User: The target is a Rieske domain-containing protein from Flavobacteriia, possibly just one domain of it, and the binder is a 63-residue minibinder.

Target sequence: MRKAFIISVLFIALSCASDDDARNNPFLVNLAFQVELNTNLPQYGALNFPGNFVVVNSGGLRGFVIYHPGNSQYFAYELSDPNHSPNECSKMTVSGITASCPCTDDNNEYSIFNGQPTQGGGQYGLKAYRVERSGNIIRVFN

Starting binder: DVEALERRLMELHQEYVRLQRRLRRAERRGASPEVIRRLRRQMRIVEKLHEIVKTELREAMAQ

Predicted starting complex, target first:
Amino acid sequence: MRKAFIISVLFIALSCASDDDARNNPFLVNLAFQVELNTNLPQYGALNFPGNFVVVNSGGLRGFVIYHPGNSQYFAYELSDPNHSPNECSKMTVSGITASCPCTDDNNEYSIFNGQPTQGGGQYGLKAYRVERSGNIIRVFN
Amino acid sequence: DVEALERRLMELHQEYVRLQRRLRRAERRGASPEVIRRLRRQMRIVEKLHEIVKTELREAMAQ
């Protein structure tokens, strides 16, 4: 009997980012915050449907994107480009599954599926925030 | 059905992540431009399928 399925499950478990990695980013400070998202409201209702995201322009350093991949899971990522000292162009925009830095002197892009770079050569992934859901309220915090 | 579509959506999410890891390894090893382009094309295909399944799931949940 081959154990290939056990190896695949182990890799999935090891892919979770740790808070220690997020703390080592030299460009972005850690700021404590908490934001509550009421999913009964029109602006947050998309989070009740798997595969959707919402951009929230408050909380964190410059807002965050929150993504619902399915299975009652949520990922939240800071919109400040993690490979940029903050400036007037380095707040990312989200389209499809990609967060992109608008700065013309780089082409940094990241997947919101796991916060990792897909273009631009930067070494840091997106700064992740904690997410907990209770009933219709999603709490995003650091 | 809704459960099958959500499973399919999560499978496509995981396949994208696996391809992204392969792309990062290929870049670190200095793989040829042809290998890099093939991996990026496969990622775009998986992304498109994910969008299709997301739309189908949204429609199925509205029934």

What is the site like?

Advisor: It is mostly loops. Two binder helices lie across the target's F49, P50 and G51, its P69 to N71 loop, I97, and the stretch from S111 to T118, which includes F113. All structures and outcomes here are computed predictions, not laboratory measurements. Each round changes the best design so far, called the parent.

User: What does Q14->V do in the first round?

Advisor: It ranks about the same, so the parent stays. Neither glutamine nor valine at this spot on the binder's first helix keeps steady contact with the target, which probably explains the indifference.

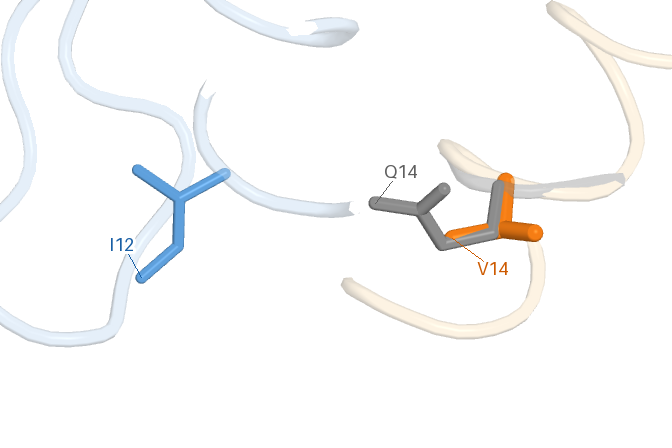
Q14->V near target I12, with the old side chain gray, the new one orange and target residues blue. Dashes in these pictures mark polar contacts in a single prediction; the text follows the consensus of the predictions, so the two can differ.

User: What about E6->D?

Advisor: That ranks worse and is dropped. Binder E6, on the first helix, rests against target P50 and hydrogen-bonds to the backbone of N71. Aspartate keeps the charge but is one carbon shorter, so it may fall short, though the variant's placement is too uncertain to tell.

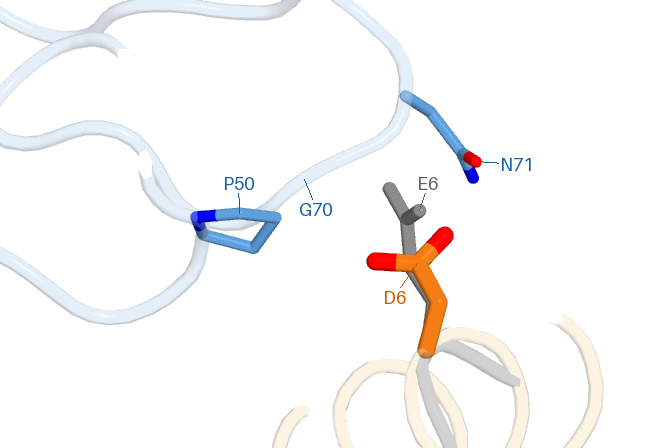
E6->D overlaid on the parent's pose, with target P50, G70 and N71.

User: And R40->K, M43->F and M61->F together?

Advisor: The trio ranks worse. On the parent's second helix, R40 hydrogen-bonds to the backbone of target T118, M43 grazes that residue, and M61 lies against F49 and P50. The variant has no reliable pose, so I can't separate the effect of losing arginine from that of adding rigid rings.

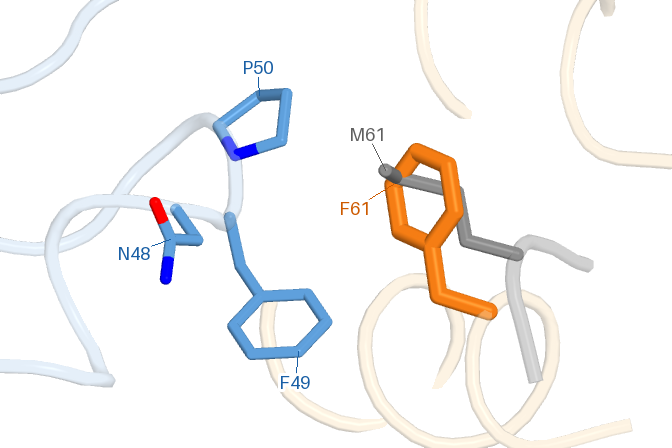
M61->F beside target N48, F49 and P50.

User: How do E6->L, M10->W and R58->V fare?

Advisor: They also rank worse than the parent. Leucine cannot make E6's hydrogen bond, tryptophan is much bulkier than the M10 that meets target P69 and G70, and valine lacks the reach R58 uses to touch F49. Any could matter, and no dependable pose settles which.

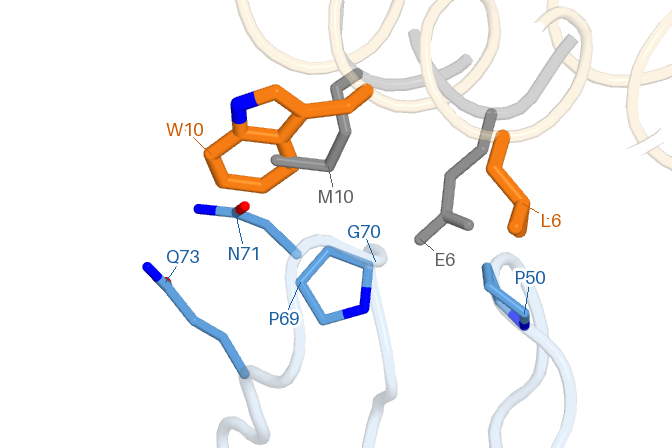
M10->W and E6->L with target P50, P69, G70 and N71.

User: What happens with R24->H?

Advisor: The ranking hardly moves, and arginine stays. Binder R24, on the first helix, only brushes target P117, so there may be little to lose. Where the histidine would sit is uncertain.

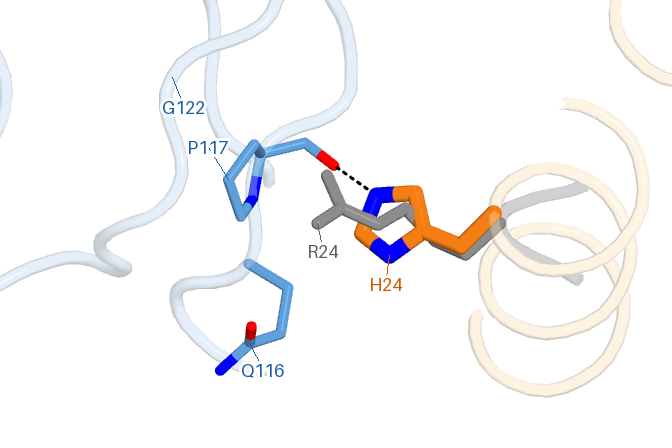
R24->H near target Q116, P117 and G122.

User: Suppose M10->W comes with R40->A and K54->Q.

Advisor: This combination ranks worse. Alanine gives up R40's hydrogen bond to the target, and glutamine shortens and neutralizes binder K54, which touches G51 and bonds to its backbone. Tryptophan at 10 again appears in a variant that cannot be placed confidently, but it is never tested alone.

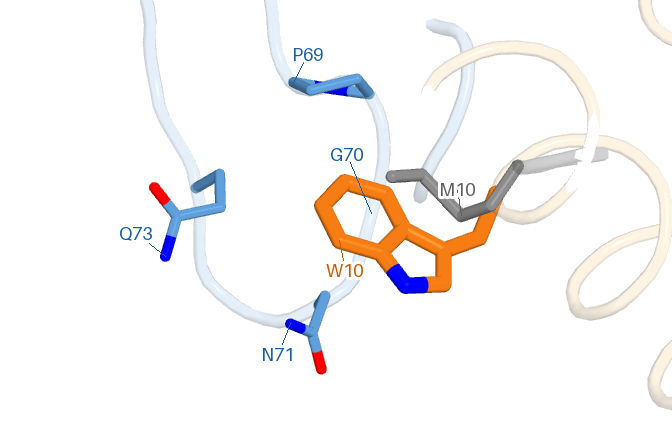
M10->W beside target P69, G70, N71 and Q73.

User: What of V17->E, E47->A and R58->E?

Advisor: Worse is how they rank, so the starting design remains the parent. Its V17 touches target N114, E47 touches I97 and R58 touches F49. Adding acids beside an aromatic-rich surface or trimming E47 could each be costly, but the new contacts are unresolved.

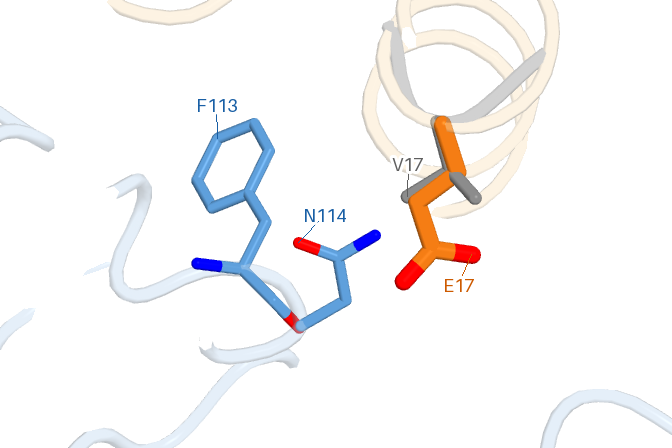
V17->E overlaid on the parent's pose, with target F113 and N114.

User: And V17->I alone?

Advisor: It ranks far better and becomes the parent. Valine, midway along the first helix, meets only target N114, while isoleucine reaches F113 as well. Its extra carbon plausibly adds nonpolar contact with the ring, and the gain comes even though binder K54 loses its hydrogen bond to G51.

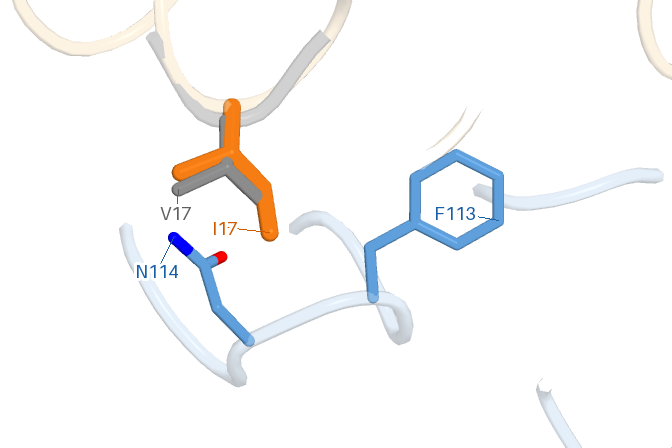
V17->I with target F113 and N114.

User: What does E47->D do to that parent?

Advisor: The variant ranks far worse and is set aside. Binder E47, on the second helix, lies against target I97. Aspartate offers less carbon chain for that contact, but with no trustworthy pose the cause is unclear.

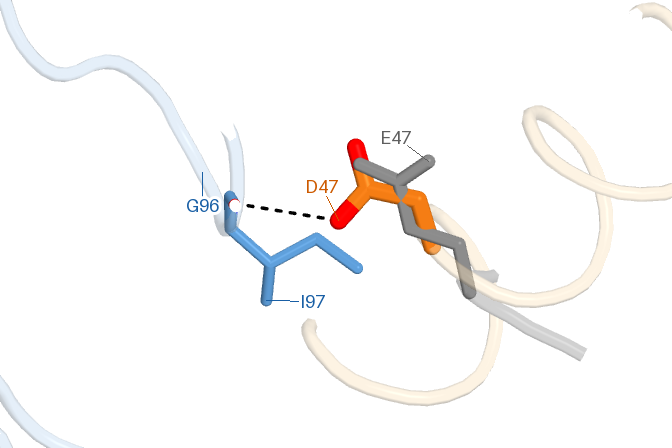
E47->D near target G96 and I97.

User: How about R40->I?

Advisor: It too ranks far worse. Isoleucine's side chain cannot hydrogen-bond to the backbone of target T118 as arginine's does, and the binder is no longer placed with confidence. Since this change stands alone, it suggests that the long polar side chain matters here.

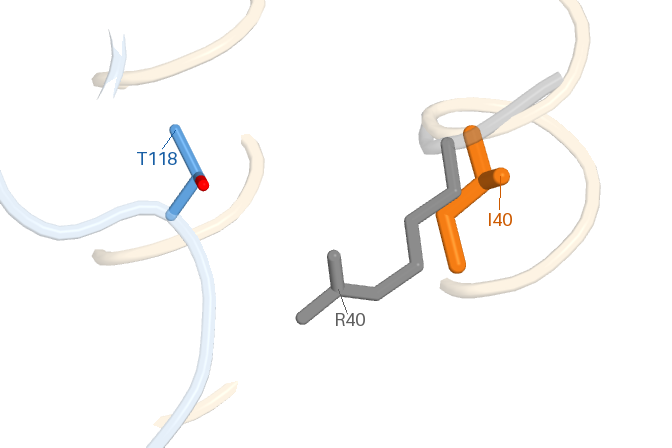
R40->I beside target T118.

User: What about H13->Q, Q20->V and E47->D together?

Advisor: The set ranks far better, and all three enter the new parent. Binder H13 touches only target F113, whereas Q13 also nestles against Y67 and P69, hydrogen-bonding to Y67 and the backbone of P69. V20 trades glutamine's hydrogen bonds to N114 and the backbones of Q116 and P117 for close contact with Q116, and still touches T118. D47 keeps the contact with I97.

Elsewhere, binder R24 gains a bond to the backbone of G120, E6 reaches G70, and M10 moves from P69 to N71. Glutamine's flexible amide looks well suited to its polar neighbors, but no single change can take the credit. D47 fares badly alone, so its effect may depend on its company.

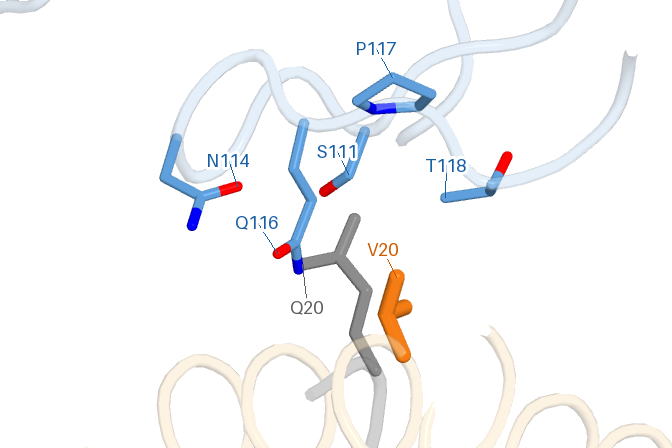
Q20->V with target N114, Q116, P117 and T118.

User: Next, R40->K, H50->L and L57->F?

Advisor: These rank far worse, leaving the parent in place. Binder H50, on the second helix, hydrogen-bonds to target Y67 and touches F113, but neither L50 nor K40 holds a steady contact. F57 meets P50 as leucine does. The pose shifts, parting binder E6 from P50, M10 from N71 and Q13 from its snug fit with Y67. Losing polar anchors may contribute, as may the larger ring.

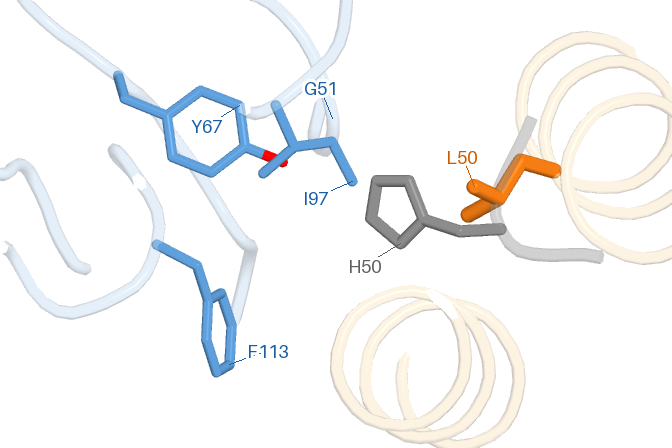
H50->L among target G51, Y67, I97 and F113.

User: How do Q13->D, R24->P and R40->K turn out?

Advisor: They rank worse. Binder D13 keeps the bond to target Y67 and the contact with F113 and gains I97, but loses P69. P24, a poor helix former, gives up the G120 bond and just skims T118, while K40 again finds no steady partner. Binder M10 and Q14 pick up F113 and M10 regains P69, but Y16, I17 and V20 each lose contact somewhere. The lost backbone bonds may outweigh the gains.

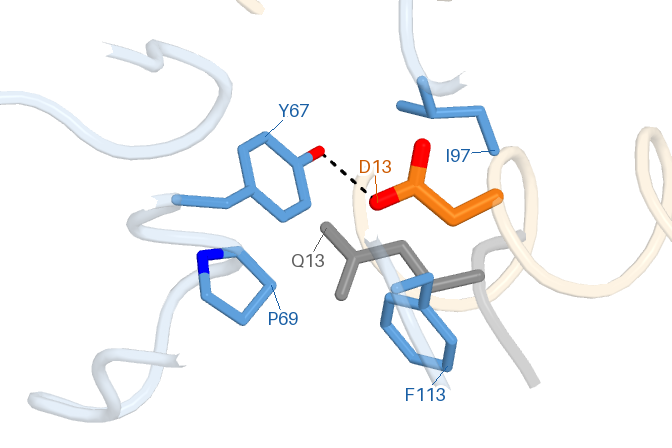
Q13->D with target Y67, P69, I97 and F113.

User: And M10->R, R40->K and R58->P?

Advisor: That round ranks far worse and yields no credible pose. Arginine puts a charge where binder M10 meets target G70 and N71, and lysine again replaces the arginine that bonds to T118. R58 only grazes N52 in this parent, but proline could distort the second helix. The blame can't be divided.

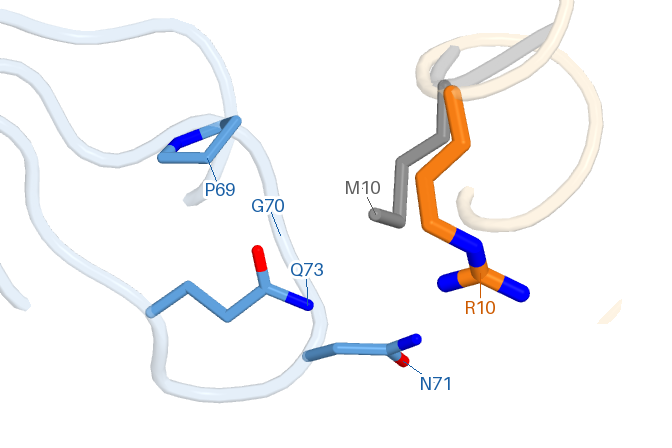
M10->R overlaid on the parent's pose, with target P69, G70 and N71.

User: What does A62->M do?

Advisor: It ranks better and is carried forward. Alanine, near the end of the binder's second helix, has no steady target contact, while methionine reaches F49. A long, flexible, nonpolar side chain probably helps by covering more of that ring.

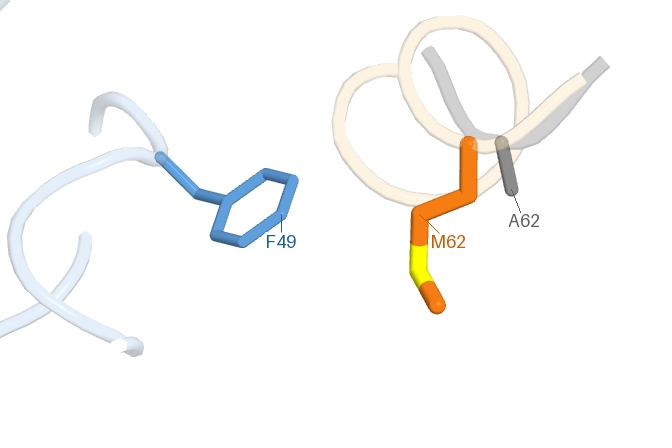
A62->M beside target F49.

User: And M61->I, next door?

Advisor: The two versions rank about level, so methionine is kept. Binder M61 touches target F49 and P50, and isoleucine retains only F49. This suggests that its contact with P50 is dispensable here.

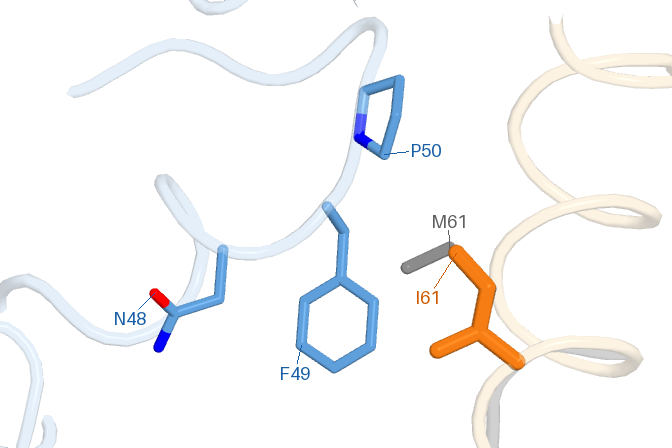
M61->I with target N48, F49 and P50.

User: What about Y16->S, H50->Y and R58->L?

Advisor: Together they rank far worse. Serine removes the binder ring that lies against target I97 and F113. Tyrosine may be too large for H50's place beside Y67 and F113, and leucine shortens R58, which touches F49 in this parent. Without a reliable pose, these remain possibilities.

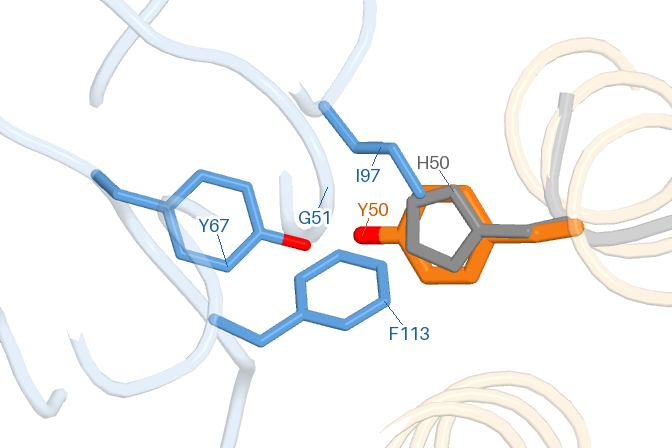
H50->Y overlaid on the parent's pose, with target G51, Y67, I97 and F113.

User: How does K54->G do?

Advisor: It ranks far worse and is discarded. Binder K54 rests against target G51, whereas glycine only skims P50 and N52. Binder L23 and M43 gain contact with T118, and R40 with Q119, but E6 loses P50 and its N71 bond, and M10 loses G70. Removing the side chain may let the binder tilt, and glycine also tends to destabilize helices.

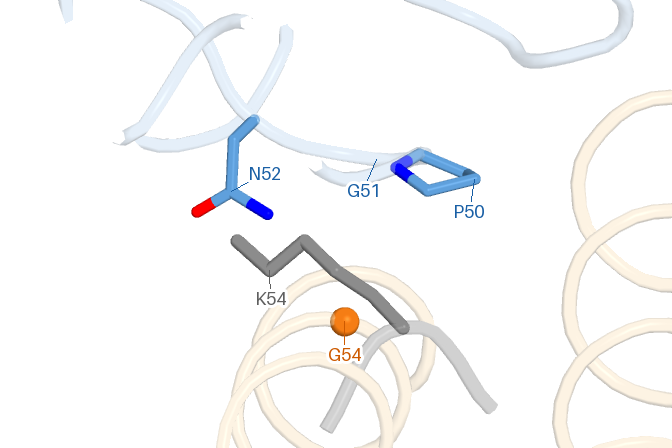
K54->G near target P50, G51 and N52.

User: Which design is best overall?

Advisor: The one carrying V17->I, H13->Q, Q20->V, E47->D and A62->M. It ranks far better than the start, and its predicted interface is confident.

Final binder: DVEALERRLMELQQEYIRLVRRLRRAERRGASPEVIRRLRRQMRIVDKLHEIVKTELREAMMQ

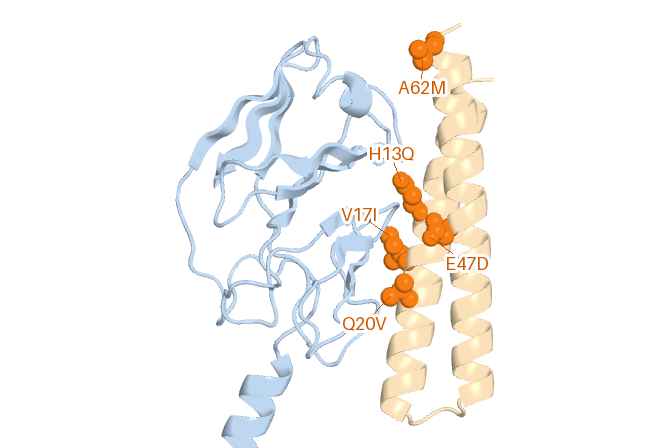
The final complex, with the target pale blue, the binder pale orange and side chains that differ from the start as orange spheres.

User: So what does this target want from a binder?

Advisor: The predictions favor nonpolar cover for its aromatic rings, with isoleucine at binder position 17 against F113 and methionine at 62 against F49. Binder Y16 adds a ring beside I97 and F113, while L9, L57 and M61 surround P50, with isoleucine tolerated at 61.

They also favor polar side chains with enough reach: binder E6 and R40 for the backbones of target N71 and T118, and K54 lying against G51. Binder Q13 and H50 both bond to Y67, though neither is tested alone, and support for Q13, V20 and D47 applies only to the set.

They disfavor shortening binder E6, putting isoleucine at 40 or glycine at 54, and introducing D47 by itself. Every variant lacking R40 ranks worse, even with lysine, as does every one replacing M10 or H50, though most of that evidence comes from combined changes.